Researcher: The target is PhnG, a phosphonate C-P lyase system protein from a Chloroflexota bacterium.

Target sequence: MRDSVTGILSRSPSTTVCALAAQALSMVSDPSVVVLSGPKVAMVQLRIQESVADTVFNGGEVLVTETRLELNGVFGFGMVIGDQPEYATALAVLDALGRIDGPHRAYMTDAVADLARALTTKHQREFAASNSTKVAFDTF

Starting minibinder, 83 residues: SVLFSVQIKEKDLDKKNTFKAFDGDNEIILEFSLLGKDEDNNLYYDGVTLYFPETGYSLEFDAKAKKVDNGDGTVTLKFTLLN

Computed backbone of the complex, before any changes:
């Protein structure tokens, strides 16, 4: 699958994903959330290896926020670029919910499908709104 | 502001690019494919991936890049987050 559930969620508007997580969580009976770590900001120093010369150079530092939790004893992990504690925590909740049976599963499946369609539409509009020659979507 | 930079061969601009990268001793797999470009030489990437083998997590995001011609058959891509 070209786009994963995690990839769709992490590329969708953060407020929409946070609302999705809250709604899905409300469908779980007696939810117990235990934060294992975070939300915490971390820095990934991205040192990149050139394939030809085997030379490593500093590509930059990427700021991320990550959260680890258990929801009703089920582990959940979320990570997103930037300082976004609520977003990382929402992703962790949704990660755990994906392994818990209940009415939230159908809701999440439908919501993710809607987000996938919105993401496709956003990309088409962003390229069409450019003041330039139209962007080719099939540059394989 | 620039998120990170990568040097590639100009001939590889329209290909899937995969790099081994490191955060300290931790291996990361960086992967990106060009979606398209605009008139202002902004290159658009959908689903840029940092894969963390230690946890099995894929951090995915959309980005754009400015291309800087290095004059030697390589270019430097300066990625920024696409909001």
């Amino acid at each position: 699958m070209r786009d994963s559930v995690t990839g769709i969620l992490s590329r969708s508007p953060s407020t929409t994903v946070c609302a999705l997580a809250a709604q899905a969580l409300s469908m779980v009976s007696d939810p117990s959330v235990v934060v294992l770590s975070g939300p915490k900001v971390a820095m990934v120093q991205l040192r990149i290896q050139e394939s030809v010369a085997d030379t490593v150079f500093n590509g930059g530092e990427v700021l991320v926020t990550e959260t680890r939790l258990e929801l009703n004893g089920v582990f959940g992990f979320g990570m997103v670029i930037g300082d976004q504690p609520e977003y990382a925590t929402a992703l962790a909740v949704l990660d755990a919910l994906g392994r818990i049976d209940g009415p939230h599963r159908a809701y999440m499946t439908d919501a993710v499908a809607d987000l996938a369609r919105a993401l496709t539409t956003k990309h088409q509009r962003e390229f069409a709104a450019s003041n330039s020659t139209k962007v080719a979507f099939d540059t394989f | 502001s620039v998120l990170f930079s990568v040097q590639i061969k100009e001939k590889d601009l329209d290909k899937k690019n995969t790099f081994k990268a490191f955060d300290g001793d931790n291996e990361i797999i960086l992967e990106f494919s060009l979606l398209g470009k605009d008139e202002d030489n902004n290159l658009y990437y959908d689903g840029v991936t940092l894969y963390f083998p230690e946890t099995g997590y894929s951090l995915e995001f959309d980005a754009k890049a400015k291309k800087v011609d290095n004059g030697d058959g390589t270019v430097t891509l300066k990625f920024t987050l696409l909001n």

How does this design sit on it?

Modeller: The structures and binding effects we discuss are all inferred by computation, not measured. The binder pairs its first two strands with target strands: S5, K20 and F22 make backbone hydrogen bonds to target G59, Q49 and R47. Around them, F4, V6, F19, A21, I28 and L50 cover target L46 and I48. On strand 6, Y57, L59 and F61 lie along a hydrophobic stretch from target F77 to I81. Binder D46 and D62 form salt bridges with target R11, while L35 and Y44 rest on F127 in a target helix.

Researcher: The first trial changes the binder by S5M, Q7P and F22Y. What happens?

Modeller: It is predicted to bind better and becomes the current lead. On strand 1, M5 and P7 both gain packing against target F57, and the backbone bond to target G59 survives. On strand 2, Y22 adds a hydrogen bond to target Q49. Covering an aromatic ring with nonpolar groups and offering an amide a hydroxyl could both help.

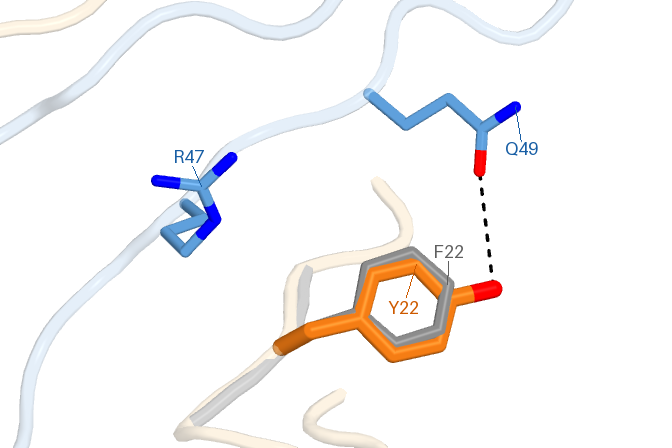
F22Y beside target R47 and Q49, with the old side chain gray, the new one orange and target residues blue. Each close-up shows one of several predicted models, with close polar atoms joined by dashes; the description keeps to bonds found in a majority of the models.

Researcher: What about L35Q, F61E and N83L?

Modeller: Predicted affinity is lower than the current lead's. Q35 reaches target F127, but terminal L83 gives up the asparagine's packing on target R11. E61 still lies against target I81, putting a carboxylate where a ring met a hydrophobic side chain, which is probably costly.

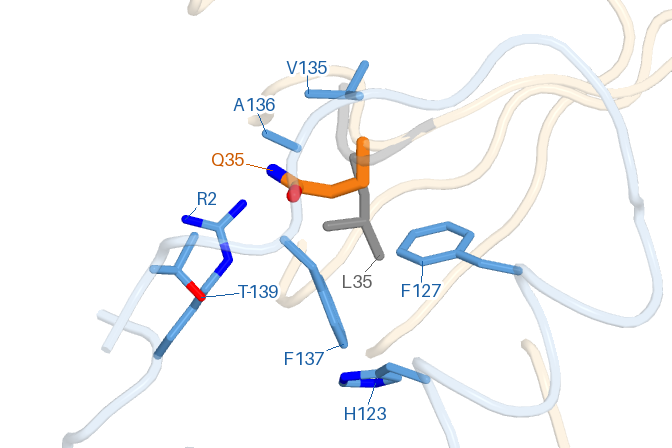
L35Q, with target residues including H123 and F127.

Researcher: And D38T, D46Q and D62A?

Modeller: The calculation disfavors them. Position 38 only grazes the target either way. Q46 and A62 lose their salt bridges to target R11, and A62 also loses the hydrogen bond and packing with target H123. Removing both acids may leave that arginine poorly compensated.

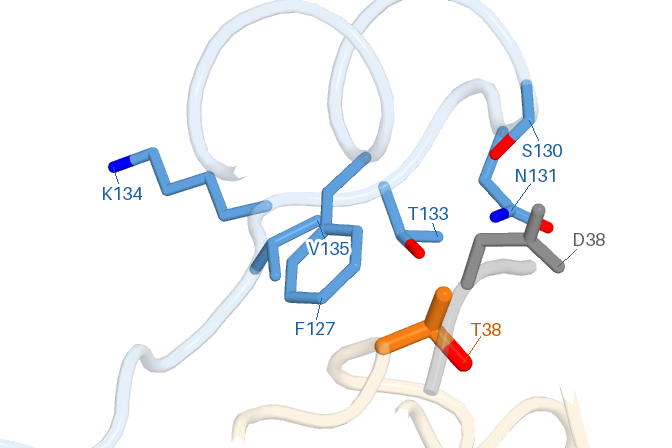
D38T, with target residues including S130, T133 and K134.

Researcher: How do D23T, E60T and N83D fare?

Modeller: They underperform in silico. At the end of strand 2, D23 sits against target V44 and bonds to the target's Q45 backbone, whereas threonine hardly reaches either. T60 keeps the backbone bond to target S10, but D83 loses contact with target R11 and the bond to target K122. The losses at binder positions 23 and 83 are plausible causes.

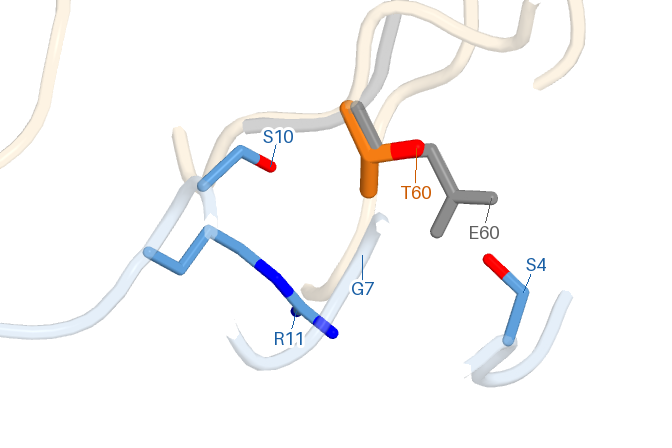
E60T beside target S4, G7, S10 and R11.

Researcher: What comes of A21P, F52L and L59Y?

Modeller: That design is far less likely to bind, by the model. It has no reliable placement, so I can only reason from the old contacts: A21 with target I48, F52 with target V44 and M79, and L59 with target M79 through I81. Proline could distort the pairing strand, leucine could underfill its site, and tyrosine could crowd its neighbours.

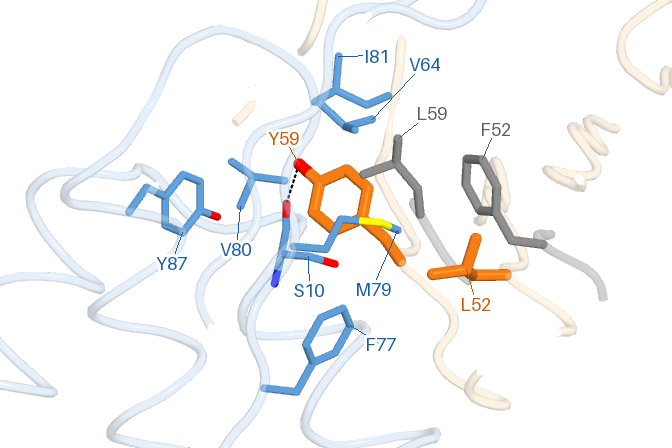
L59Y and F52L, with target residues including M79, V80 and I81.

Researcher: Next are D40E, Y44Q and F61N.

Modeller: Predicted affinity is much lower. Loop position 40 has no stable contact before or after. Q44 loses the tyrosine's packing on target F127, and N61 presents a polar amide to target I81. I suspect these hydrophobic target residues are better served by aromatic rings.

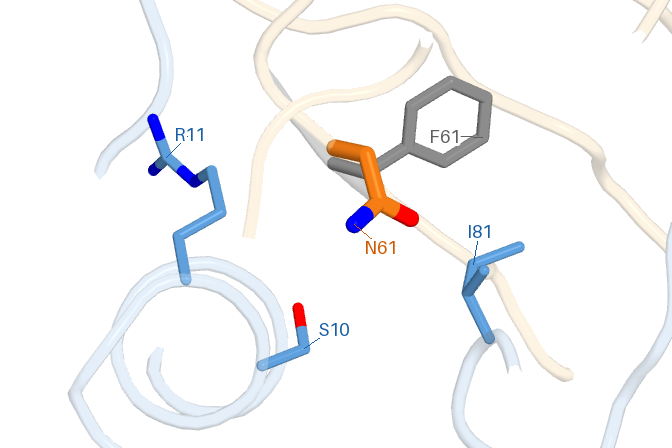
F61N beside target S10, R11 and I81.

Researcher: What do L3V, K20L and Y57H do?

Modeller: The design is predicted to bind worse. L20 preserves the backbone pairing with target Q49, but the shorter V3 no longer reaches target I81. H57 holds on to target F77 while losing target T6 and M79, including the bond to the latter's backbone. Histidine seems too short to span the site that tyrosine fills.

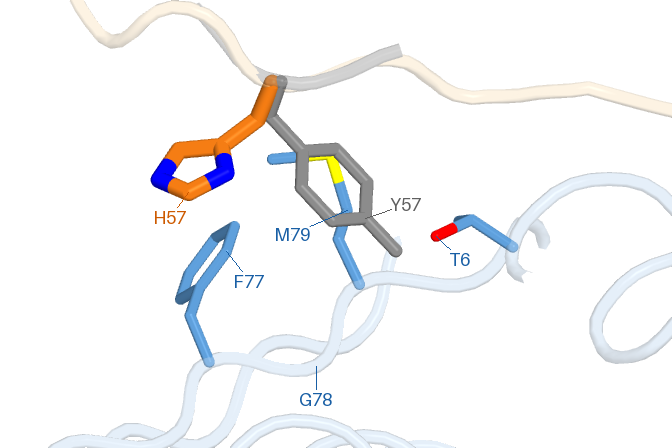
Y57H beside target T6, F77, G78 and M79.

Researcher: And L3T, D38Y and E39Q?

Modeller: This set is disfavored by the calculation. Y38 gains hydrogen bonding to target E126 and packing on target S130. However, T3 loses the leucine's contacts with target V62 and I81, and Q39 comes away from target K134. The new helix contacts apparently do not repay those losses.

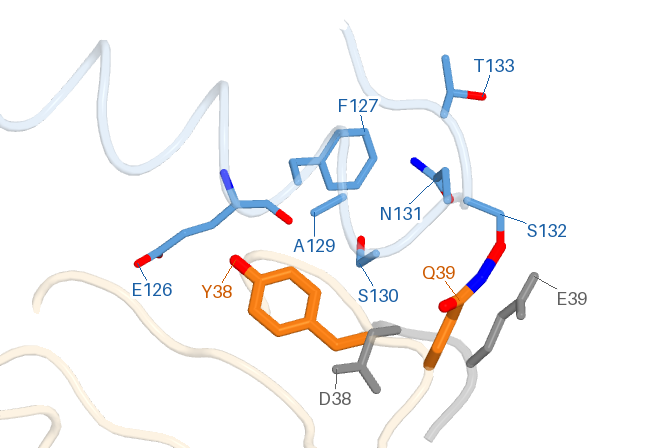
D38Y and E39Q, with target residues including E126, A129 and S130.

Researcher: How about M5A, P7Q and L35Y?

Modeller: They underperform the current lead in silico. Y35 settles against target H123 and F127, where leucine made little contact with the target. But A5 and Q7 both let go of target F57, although the backbone bond at position 5 remains. Weaker packing along strand 1 may outweigh anything the tyrosine adds.

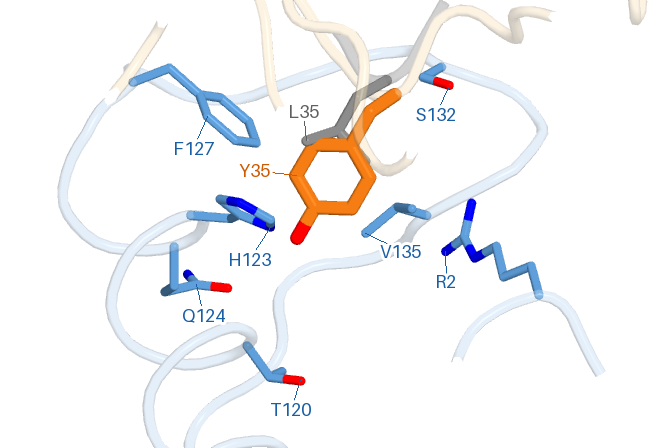
L35Y, with target residues including H123 and F127.

Researcher: What is the result of P7Q, Y22F and K78Y?

Modeller: The model rates it less likely to bind. Position 78 has no lasting contact in either form. The other mutations restore starting residues, removing the proline's packing on target F57 and the hydrogen bond from position 22 to target Q49. Since M5 is still present, this suggests that P7, Y22 or both contribute.

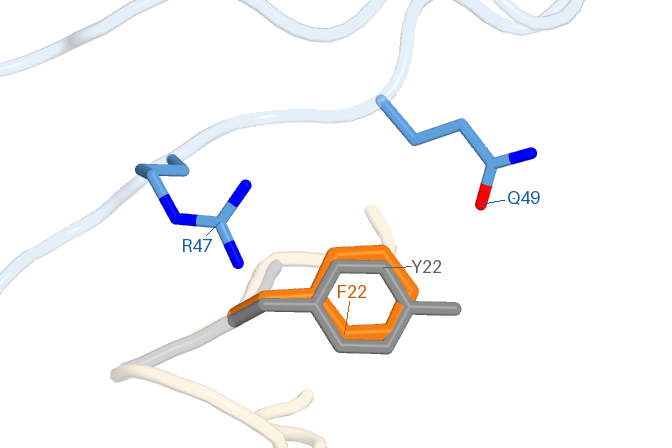
Y22F beside target R47 and Q49.

Researcher: And F19M, D23Q and E60D?

Modeller: Predicted affinity is lower. M19 still meets target I48, and D60 keeps its backbone bond to target S10 while adding a salt bridge to target R2. Q23 loses the bond to the target's Q45 backbone, as threonine did, so aspartate may have the particular geometry that spot needs.

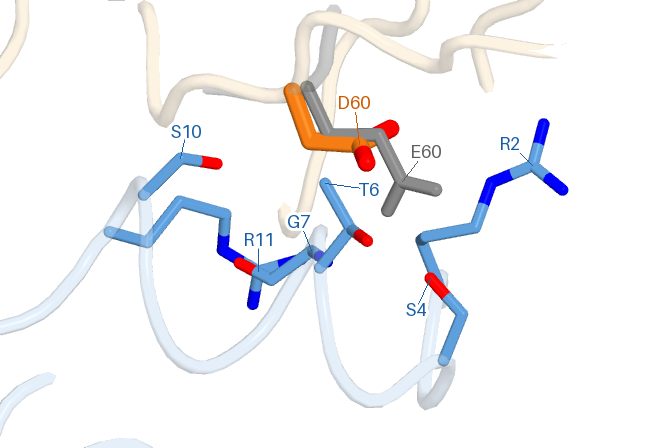
E60D, with target residues including R2, G7 and S10.

Researcher: What about Y22W, L35Y and D46Y?

Modeller: This design outperforms the current lead in silico and replaces it, carrying M5 and P7 along. W22 gives up the hydrogen bond to target Q49, but still lies against it and extends to target V56. Y35 packs against target F127. Y46 trades the salt bridge with target R11 for packing on target H123 and hydrogen bonds to that residue's backbone and to target E126. Larger rings plausibly cover both strand and helix better, though no single mutation can take the credit.

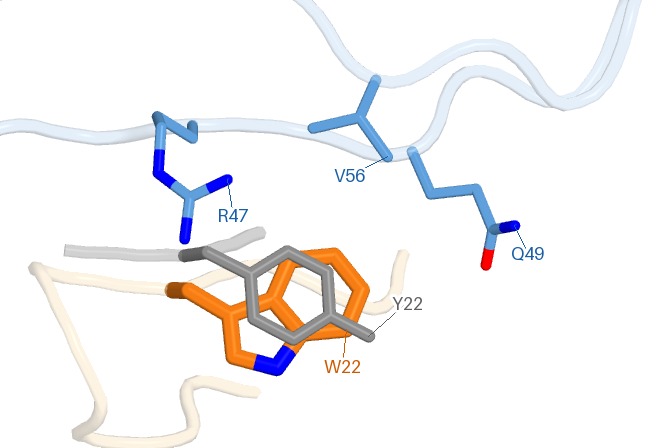
Y22W beside target R47, Q49 and V56.

Researcher: From there, what do L3Q, F4W and D40L give?

Modeller: A design predicted to bind much worse. W4 retains target L46 and adds target V62, but polar Q3 leaves that valine. In the current lead, D40 forms a salt bridge with target K134, which leucine cannot make. Binder V6 also loses target I48 and F57, hinting that strand 1 sits less well.

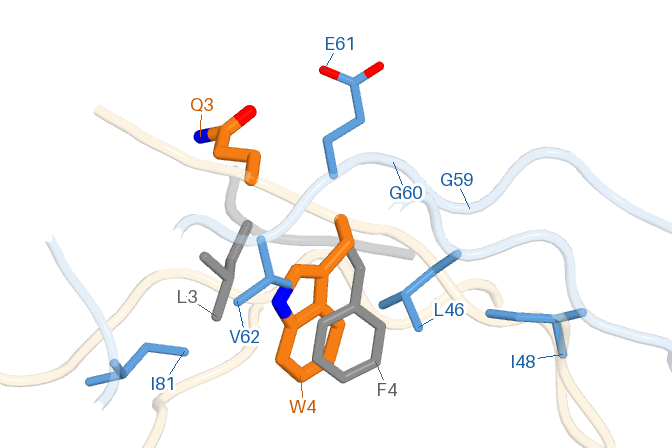
F4W and L3Q, with target residues including L46, I48 and V62.

Researcher: How do A21L, D40Q and Y46I fare?

Modeller: The calculation strongly disfavors them. L21 touches target L46 as well as I48, but the binder shifts position. Q40 loses the bridge to target K134, and I46 abandons target H123 and E126 for target F140. Extra bulk at position 21 might displace the binder, or the lost polar anchors might let it slide.

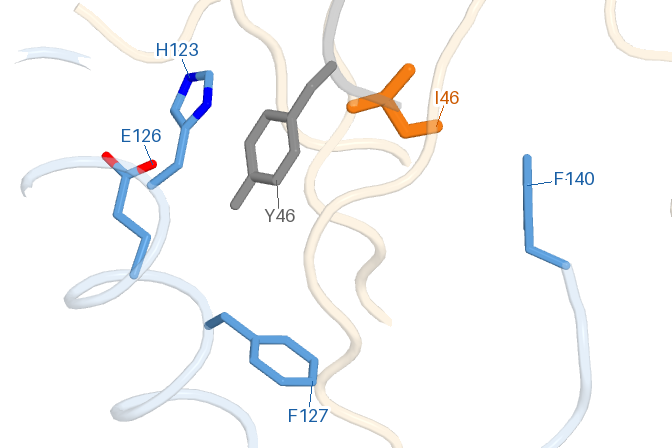
Y46I beside target H123, E126, F127 and F140.

Researcher: Next are K37H, L50V and F52H.

Modeller: Predicted affinity falls sharply. Position 37 stays marginal, and V50 still meets target L46, though with a smaller side chain. H52 loses most of the phenylalanine's contact with target M79, and binder I28 comes off target L46. Smaller or more polar residues on strand 5 probably loosen the hydrophobic centre of the interface.

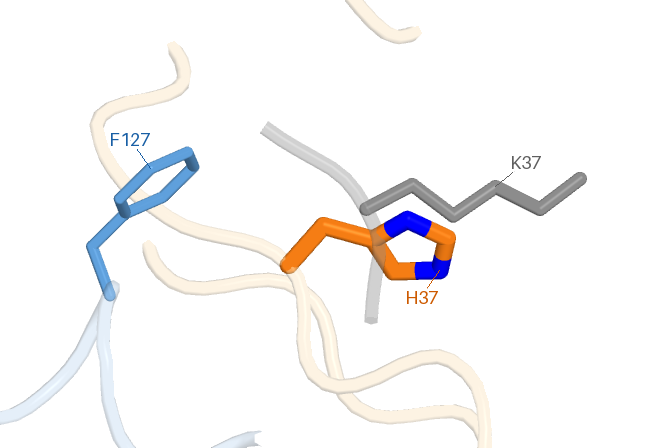
K37H beside target F127.

Researcher: And K20A, A21M and L82S?

Modeller: By the model, that variant is much less likely to bind. A20 loses the backbone pairing with target Q49, M21 spreads onto target L46, and S82 swaps packing on target E126 for a hydrogen bond. Leucine at position 20 kept the pairing, so lysine is not required for it. Bulky M21 may instead be prying the strands apart.

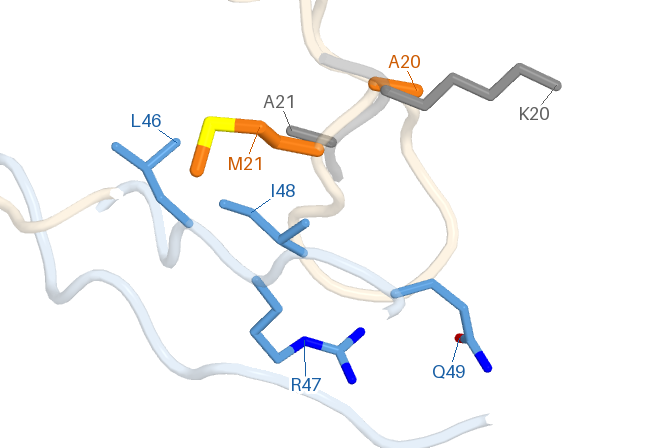
A21M and K20A beside target L46, R47, I48 and Q49.

Researcher: What happens with D23S, D38N and F61S?

Modeller: They underperform by a wide margin in silico. S23 loses the bond to the target's Q45 backbone, N38 loses the bond that D38 now makes to target S130, and S61 scarcely reaches target I81. Each could matter, and the changes at 23 and 61 echo earlier disfavored trials.

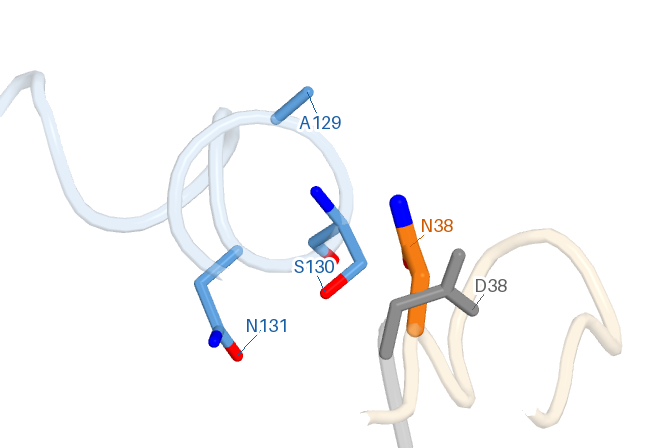
D38N beside target A129, S130 and N131.

Researcher: Which design is best overall?

Modeller: The one from the twelfth trial, which differs from the start by S5M, Q7P, F22W, L35Y and D46Y. It is predicted to bind far better than the start, with a confidently modelled interface.

Final sequence: SVLFMVPIKEKDLDKKNTFKAWDGDNEIILEFSLYGKDEDNNLYYYGVTLYFPETGYSLEFDAKAKKVDNGDGTVTLKFTLLN

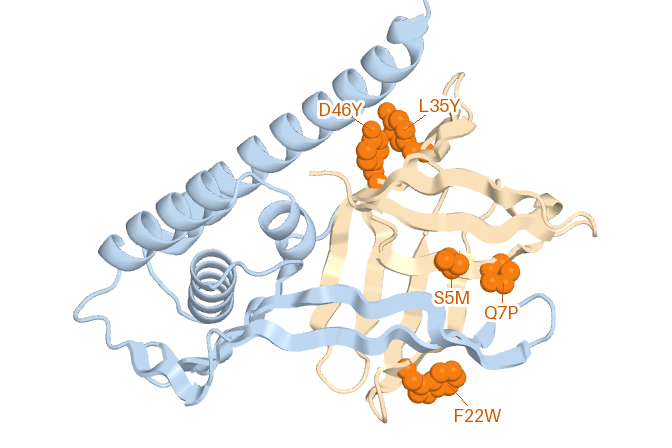
The whole final complex, with the target pale blue, the binder pale orange and side chains that differ from the start as orange spheres.

Researcher: So what does this target want from a binder?

Modeller: The mutations came in groups, so preferences at single positions are inferences. The predictions favor backbone pairing from binder positions 5, 20 and 22 to target G59, Q49 and R47, with a small alanine at 21 and aspartate at 23. They favor hydrophobic cover around that pairing: L3 on target V62, P7 on target F57, W22 on target V56, and F4 and L50 on target L46. Binder F52, Y57, L59 and F61 supply large side chains for the target's F77 to I81 stretch.

Along the target's H123 to F127 helical face, the predictions favor tyrosines at binder positions 35, 44 and 46, which offer both rings and hydroxyls. They also favor keeping acids at 40 and 62, opposite target K134 and R11. They disfavor designs with polar replacements at 3, 44, 52 or 61, proline or bulk at 21, or new contacts gained at the expense of strand pairing and the packing around it.